A binder to this site on the antibiotic biosynthesis monooxygenase from Actinomycetes faced three kinds of chemistry at once: a patch of nonpolar side chains, a loop with exposed backbone groups, and helices and strands carrying both acidic and basic residues. Covering nonpolar surface is generally favorable, whereas covering polar groups strips away water that must be replaced by new partners. Here an antibody Fv was varied in successive trials, each built on and compared with the best design so far, called the reference. All structures and binding effects were predicted by computation, and none is an experimental result.

Target sequence: MVTSYGRESRCSRGILMAIRHIITIQVAPGRAADFADAFKPLKAAAQQEEGCEQYDLFQNLDAPDTLLMLERWTSQALLDEHTHRERTTNAALIEALIALWAPGTTPKLERYED

Starting Fv: VH: EVQLVQSGAEVKKPGSSVKVSCKASGGTFRPVGISWVRQAPGQGLEWMGVIIPKLGLTNYAQKFQGRVTITADESTSTAYMELSSLRSEDTAVYYCARFPVVMAYASPYYWGQGTLVTVSS VL: NFMLTQPHSVSESPGKTVTISCTRSSGSIGEYPVQWYQQRPGSAPTTVIYENSRRASGVPDRFSGSIDSSSNSASLTISGLKTEDEADYYCQSFDFDILIEVFGGGTKLTVL

Here is the predicted structure of the unmutated complex.
């Protein structure tokens, strides 16, 4: 006889780790609004992907041409699928964003595991 | 498919310069980077530098600072690596590798066939 | 800067599995994606694994890549070894923030 209100324990997948990316981007002077507009279709595509928990763009109020992309993915494998789509399905969207980076700069990536 | 074709083998005297070309075919209208890597006989891969022409970005390994110049001509899809003040230790196969630039990543690499540069007196 | 350290050589019999390690000296192995290149004698390198675990086009699924935070290393695993897998293998990381690349010293795989 079982007499508990405990929900059946969900199998924990103790090897899966959520991945967060913080990407700092310098955009060409005065082009932050253009970058934000170009980001919208990429965000829409990413949000439909399995494992995407966050895909947001933020602006530094003291430095308007400095932007942050915040990403959160439920696993490395699903993040890897997203990155592959950046080279394939979403390549044109990525190219449009890269065209707006400040000349002479590359984004800075910070990675965190939960 | 991206194909990279490098210029032919060269024999050079110490103190001279060499300029190796790397031409891509099947290019797209996206930013690419070109990395230069050399391999001396019996040795491992040694990175020399990289260029991302559309972004105006170039960087060199510290060992080659002042001797290497990497350039590109986007109209011909060709990158160049020039190494000056050659010494016998610069005898190596010189490879170019091309990669797509994506958000915060630079992979995968597509490798050229290599160019043997022999420096002998 | 950091270094990537690989064993100088590994060997294993056909049909077996081999793992080639790539240990990062400082900072986290997970900070930048790790690539693996195969180089057969007299040939240019070719990409087999990129972005830690993704196989390049045409690479058999018996090749796999992984990273491990606890040992601060990447691994290339080749199962069902074939004599054609005999080659040198290099790991590589690319610090895209500052455009610096780091190659491992290479591992010679012998299939006995």
């Amino acid at each position: 006889m079982v007499t508990s209100y405990g929900r059946e324990s969900r199998c924990s997948r103790g090897i899966l780790m959520a991945i967060r990316h913080i990407i700092t981007i310098q955009v060409a002077p005065g082009r932050a609004a253009d970058f934000a507009d170009a980001f919208k279709p990429l965000k829409a595509a990413a949000q439909q992907e399995e494992g995407c928990e966050q895909y947001d763009l933020f602006q530094n109020l003291d430095a308007p041409d400095t932007l942050l992309m915040l990403e959160r993915w439920t696993s490395q494998a699903l993040l890897d699928e997203h990155t592959h789509r950046e080279r394939t399905t979403n390549a044109a969207l990525i190219e449009a964003l890269i065209a707006l980076w400040a000349p002479g700069t590359t984004p800075k990536l910070e990675r965190y595991e939960d | 498919e991206v194909q990279l074709v490098q210029s032919g083998a060269e024999v050079k005297k110490p103190g001279s310069s060499v300029k190796v070309s790397c031409k891509a075919s099947g290019g797209t209208f996206r930013p690419v980077g070109i990395s230069w890597v050399r391999q001396a006989p019996g040795q491992g891969l040694e990175w020399m530098g990289v260029i991302i022409p559309k972004l105006g970005l170039t960087n060199y390994a510290q060992k080659f600072q002042g001797r290497v110049t990497i350039t590109a001509d986007e109209s011909t899809s060709t990158a160049y690596m020039e190494l000056s003040s050659l010494r016998s230790e610069d005898t190596a196969v010189y490879y170019c590798a091309r990669f797509p630039v994506v958000m915060a990543y630079a992979s995968p690499y597509y490798w050229g066939q290599g160019t043997l540069v022999t420096v002998s007196s | 800067n950091f270094m990537l350290t690989q064993p100088h050589s590994v060997s294993e019999s056909p049909g077996k599995t081999v793992t080639i390690s790539c240990t990062r000296s400082s900072g986290s192995i997970g900070e930048y994606p790790v690539q693996w290149y195969q180089q057969r004698p007299g040939s240019a390198p070719t990409t087999v694994i990129y972005e830690n675990s993704r196989r390049a086009s045409g690479v058999p699924d018996r090749f796999s890549g992984s990273i491990d935070s606890s040992s601060n290393s990447a691994s290339l695993t080749i199962s069902g070894l074939k004599t054609e897998d005999e080659a040198d293998y290099y790991c590589q990381s690319f610090d895209f923030d500052i455009l610096i690349e780091v190659f491992g010293g290479g591992t010679k795989l012998t299939v006995l």

Binder residues are labelled VH or VL, and unlabelled residues belong to the target. Numbering runs sequentially along each chain and follows no antibody scheme.

Trial 1, VH F29S in CDR-H1, was predicted to strengthen binding. The phenylalanine had only grazed E95, and the serine made no steady target contact, so the contacts did not explain the gain. The variant became the reference.

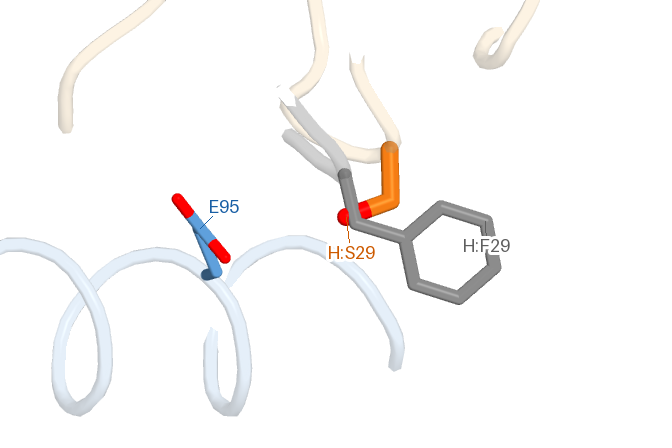
VH F29S is shown near E95, with the old side chain in gray, the new one in orange and target residues in blue. The close-ups each come from a single predicted structure, whose polar contacts are dashed; the text follows the consensus of the predictions, so the two can differ.

In trial 2, VH P31G lowered predicted affinity and was dropped. This CDR-H1 proline had lightly touched the helix residues E95 and I98, and glycine lost those contacts. Glycine also frees a backbone that proline restrains, which may have made the loop costlier to order.

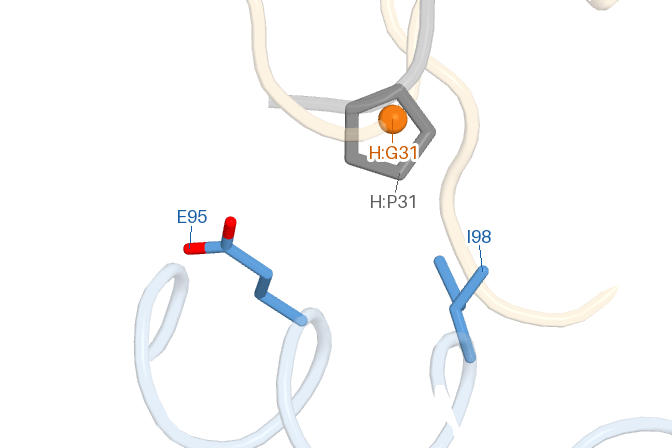
VH P31G is shown with target E95 and I98.

Trial 3, VH P100I in CDR-H3, was predicted to be advantageous and was carried forward. The proline had rested against R87, whereas the isoleucine had no lasting contact. Elsewhere, VL S28 gained a hydrogen bond to E113 and VL L99 met T106, while VH M103 lost its backbone hydrogen bond to E86. Any benefit was probably indirect, perhaps through the way the loops settled.

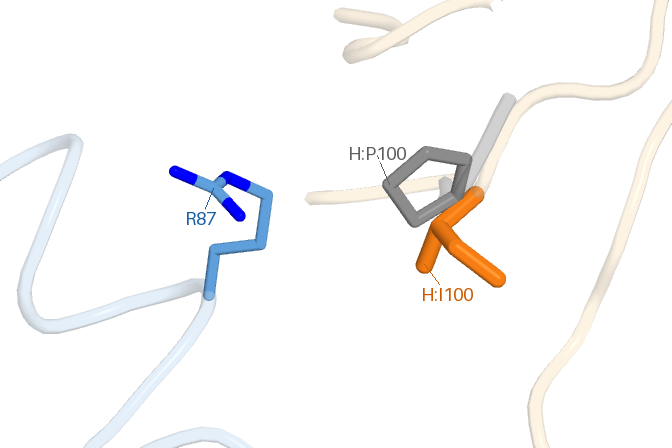
VH P100I is shown with target R87.

Trial 4 combined VL G30N + VL D97T, and predicted binding was weaker, so neither was kept. In CDR-L1, asparagine lay against R111 but lost the backbone hydrogen bond that glycine had made to it. In CDR-L3, threonine retained the contacts with K108 and the L109 backbone but lost the backbone hydrogen bond to T106. Contacts with E113, Q76 and W101 also disappeared elsewhere, and either substitution could have been responsible.

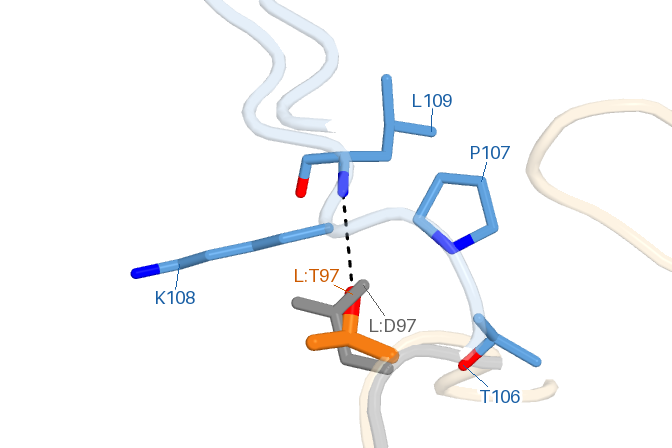
VL D97T is shown with target T106, P107, K108 and L109.

VL F96Q, in trial 5, was predicted to be damaging and was discarded. Glutamine preserved this CDR-L3 position's backbone hydrogen bond to T106 but gave up the ring's packing against W101 and T106, and VL L99 also lost touch with T106. A flexible polar amide was probably a poor replacement for an aromatic face beside tryptophan.

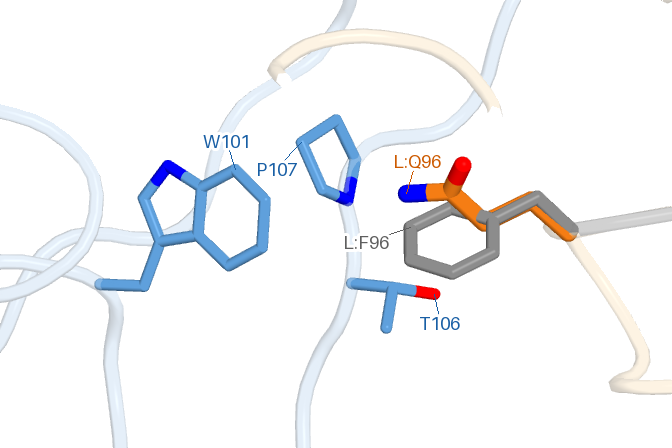
VL F96Q is shown with target W101, T106 and P107.

Trial 6, VH L57S + VH M103L, was expected to give a weaker binder, and the reference stood. In CDR-H2, leucine had covered the loop residues G104 and T105, which serine scarcely reached. In CDR-H3, the new leucine kept methionine's contact with M69 but exchanged L97 and W101 for I94. Both substitutions altered packing, and this trial alone could not separate them.

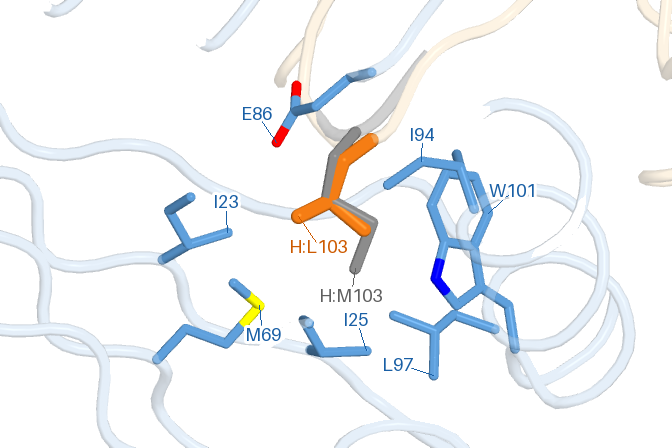
VH M103L is shown among target I23, I25, M69, E86, I94, L97 and W101.

With VH L57V + VL D97S in trial 7, predicted affinity was higher, and both entered the reference. Valine maintained the packing against G104 and T105. Serine kept the aspartate's contacts with T106, K108 and L109 and added a backbone hydrogen bond to K108. Elsewhere, VH M103 regained its bond to E86 and VL Y50 lost one to R87. Better backbone pairing may have helped, although neither substitution was tested alone.

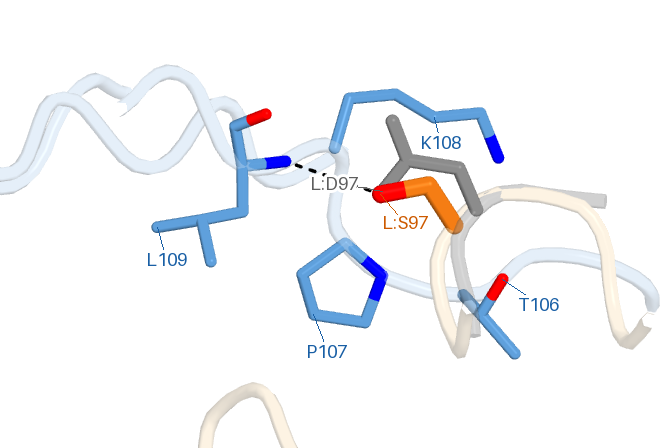
VL D97S is shown with target T106, P107, K108 and L109.

Trial 8, VH P108E + VL E31S, left predicted binding about the same and was not adopted. In CDR-H3, glutamate replaced proline's packing against R87 with a salt bridge, while the CDR-L1 position only brushed L109 and R111 before and after. Backbone hydrogen bonds to E86 and T106 were lost as other contacts formed. A salt bridge must repay the cost of dehydrating two charges, so its appearance need not bring a net gain.

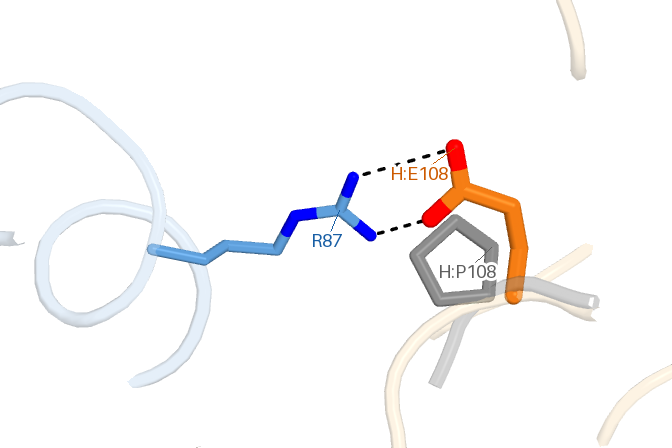
VH P108E is shown with target R87.

In trial 9, VH M103L alone was predicted to be tolerated, with no clear change, and the reference kept methionine. Leucine held on to M69 and I94 but lost L97, W101 and the backbone bond to E86, while hydrogen bonds to T83 and R87 appeared elsewhere. This made VH L57S the likelier cause of the loss in trial 6, although the reference had since changed.

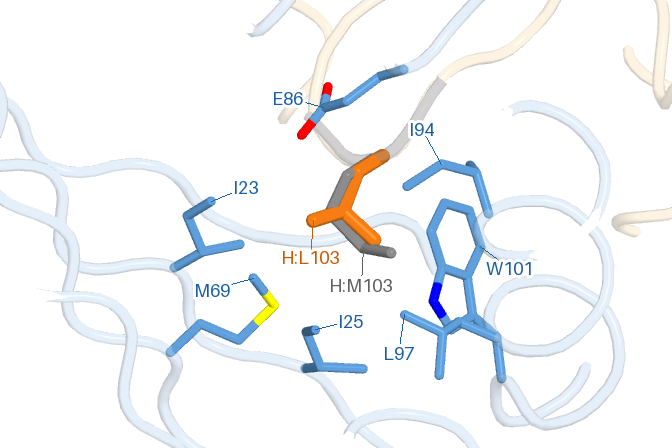
VH M103L is shown with nearby target residues, including M69, I94, L97 and W101.

Trial 10, VH V57N + VL R54N, was predicted to weaken binding greatly and was rejected. VH N57 hydrogen-bonded to the G104 backbone but no longer covered T105. In CDR-L2, arginine had formed a salt bridge with E81 and both packed against and hydrogen-bonded to H84, whereas the shorter asparagine offered only a hydrogen bond to D80. Other VL contacts with Q76, D80 and E113 vanished too, and the new bonds apparently could not make up the difference.

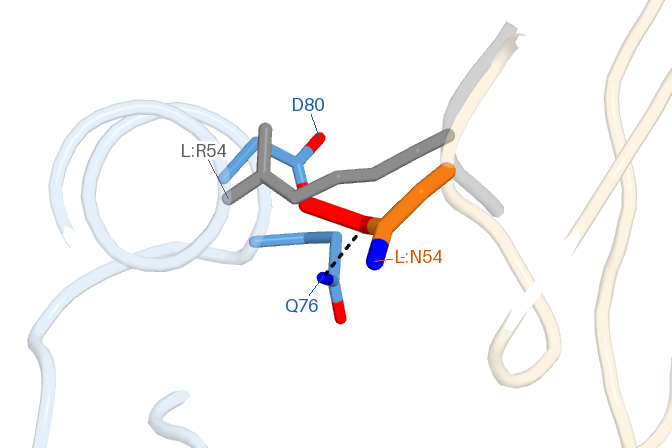
VL R54N is shown near target Q76 and D80, with the old binder superimposed on the new pose.

Predicted affinity was much lower for VH V57S + VH Y105N in trial 11, and the pair was set aside. Serine barely reached G104 and T105, and in CDR-H3 asparagine lost the tyrosine's packing against T83 without finding another partner. Smaller polar side chains plausibly left both surfaces poorly covered, though the share of each was unknown.

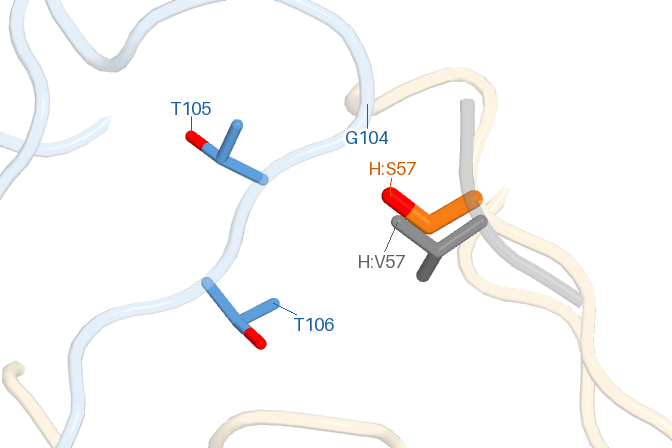
VH V57S is shown with target G104, T105 and T106.

Trial 12, VH M103G, made little difference to predicted affinity, and the reference was unchanged. Methionine had lain against M69, I94, L97 and W101, while glycine only skimmed E86, I94 and W101. New hydrogen bonds from VH R30 and VH Y105 to the target backbone may have compensated, although others were lost. Together with trial 9, this suggested that a side chain can look well packed and still be dispensable.

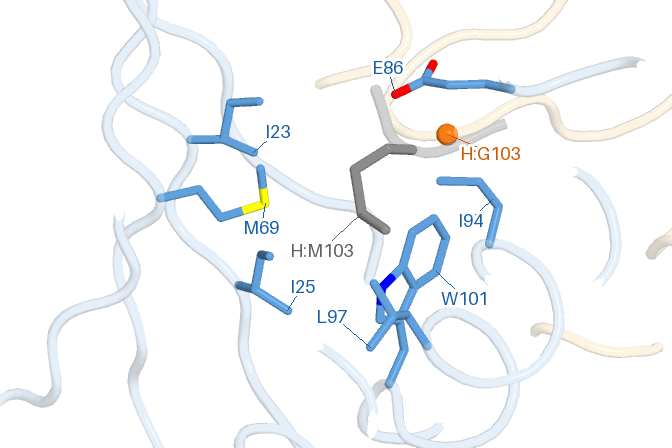
VH M103G is shown among target I23, I25, M69, E86, I94, L97 and W101.

The variant in trial 13, VH G56A + VH V57W, was expected to be a far weaker binder and was not kept. Alanine lost glycine's faint contact with G104, and tryptophan extended the valine's packing to T106. Meanwhile, VL F96 lost contact with P107 and VL S28 lost its bond to E113. The bulky ring may have shifted the fit, or alanine may have strained a CDR-H2 conformation suited to glycine.

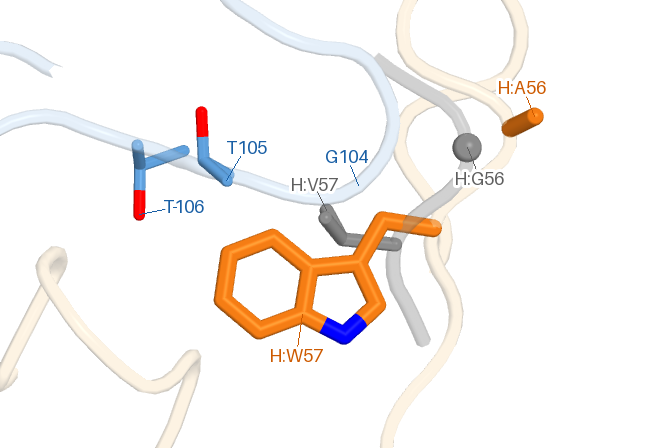
VH G56A + VH V57W is shown with target G104, T105 and T106.

Trial 14, VH S107D + VL R54Y, was predicted to be tolerated but no better, so the reference stayed. In CDR-H3, aspartate exchanged serine's hydrogen bonds to R87 for a salt bridge. Tyrosine gave up the arginine's bridge to E81 but lay against D80 and H84. Either the E81 bridge was dispensable while H84 remained covered, or the two substitutions offset each other.

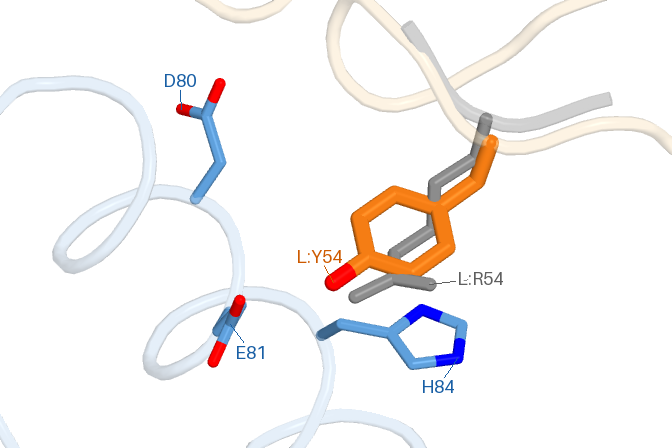
VL R54Y is shown with target D80, E81 and H84.

For VH S107Y + VL S28W in trial 15, predicted binding was weaker, and both were dropped. Tyrosine lost the serine's hydrogen bonds to R87 and hardly touched it. In CDR-L1, tryptophan leaned on R111, but the serine's bond to E113 disappeared, as did that from VL G30 to R111. Large rings seemed a poor exchange for small hydrogen-bonding groups at one or both of these charged sites.

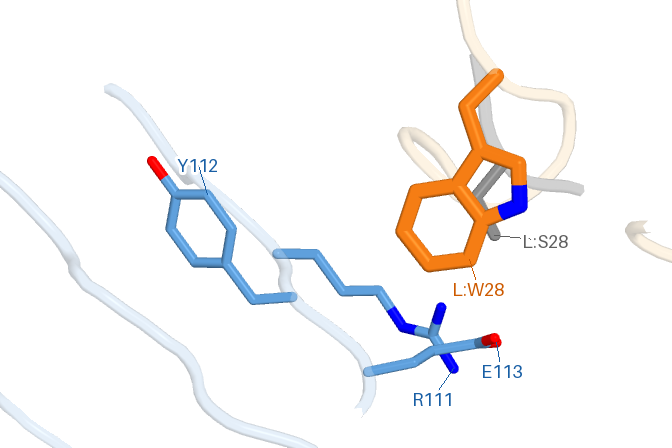
VL S28W is shown with target R111, Y112 and E113.

Trial 16, VH R30D, was predicted to weaken binding, and arginine was retained. From CDR-H1, it had hydrogen-bonded to the R87 backbone and formed a salt bridge with E95. Aspartate lost both interactions and put a negative charge near E95, so repulsion probably added to the cost.

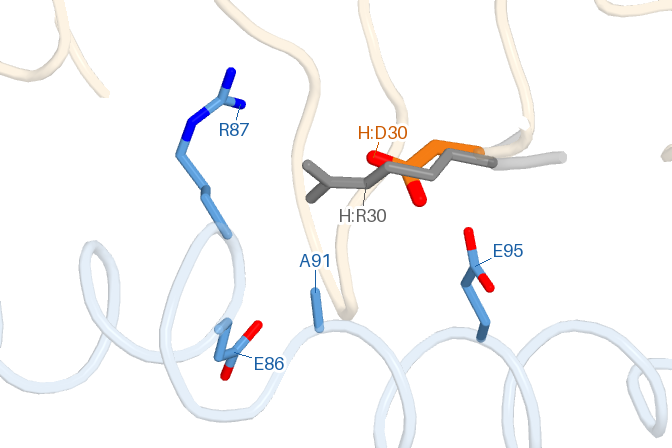
VH R30D is shown with target E86, R87, A91 and E95.

Trial 17, VH Y105R + VH P108D, was predicted to strengthen binding and became the reference. Arginine preserved the tyrosine's packing against T83 and added a hydrogen bond to it and a salt bridge with E86. Aspartate preserved the proline's packing against R87 and added a salt bridge, while VH I100 and VL Y50 also gained contacts with R87. Matching adjacent opposite charges without sacrificing packing was a plausible explanation, but the credit belonged to the pair.

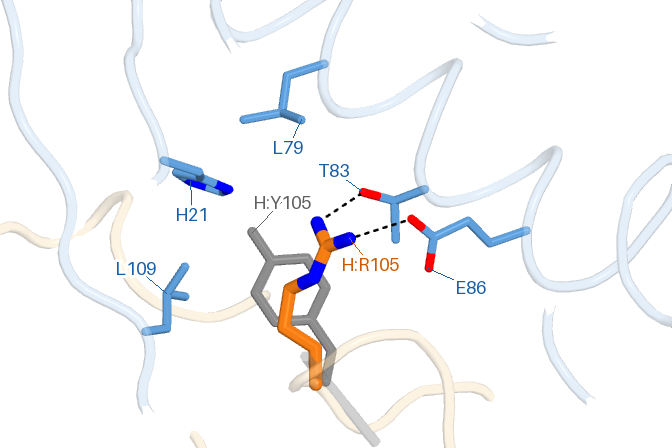
VH Y105R is shown with target H21, L79, T83, E86 and L109.

The best design overall carried VH F29S + VH L57V + VH P100I + VH Y105R + VH P108D + VL D97S. Its predicted binding was far stronger than that of the starting Fv, and its interface was modelled with confidence.

Final Fv: VH: EVQLVQSGAEVKKPGSSVKVSCKASGGTSRPVGISWVRQAPGQGLEWMGVIIPKLGVTNYAQKFQGRVTITADESTSTAYMELSSLRSEDTAVYYCARFIVVMARASDYYWGQGTLVTVSS VL: NFMLTQPHSVSESPGKTVTISCTRSSGSIGEYPVQWYQQRPGSAPTTVIYENSRRASGVPDRFSGSIDSSSNSASLTISGLKTEDEADYYCQSFDFSILIEVFGGGTKLTVL

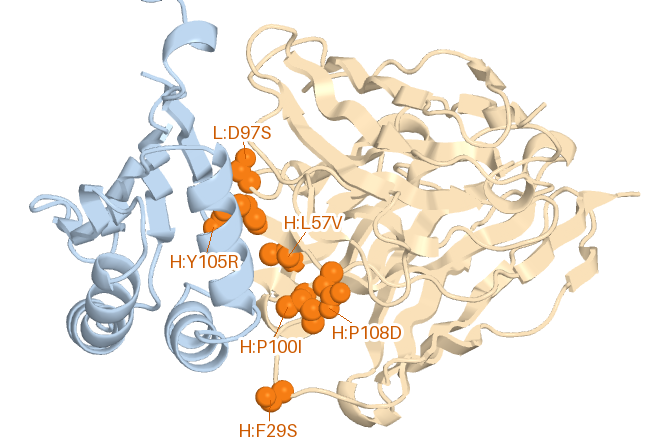
The final complex is shown with the target in pale blue, the binder in pale orange and side chains that differ from the start as orange spheres.

Along the target's helices, the predictions favored complementary charge combined with packing. VH R105 met T83 and E86, while VH D108 and VL E51 paired with R87. Near E95, arginine was preferred to aspartate at VH position 30. At VL position 54, a side chain long enough to cover H84 appeared suitable, though this rested on paired substitutions.

Around W101 and the loop that follows it, the predictions favored an aromatic ring at VL position 96 and a modest aliphatic side chain at VH position 57. Every variant with serine, asparagine or tryptophan at the latter fared worse, always alongside a second substitution. VH L55, VL F96 and VL S97 supplied backbone hydrogen bonds to this loop, and small residues at VL positions 28 and 30 bonded to E113 and R111.

Single substitutions also supported serine at VH position 29, proline at VH position 31 and isoleucine at VH position 100, possibly through loop shape, whereas VH position 103 was permissive despite its extensive contacts. Overall, the predictions argued against placing an acid beside E95, trading the packing around W101 and T105 for polar side chains, and putting bulky rings where small residues made hydrogen bonds.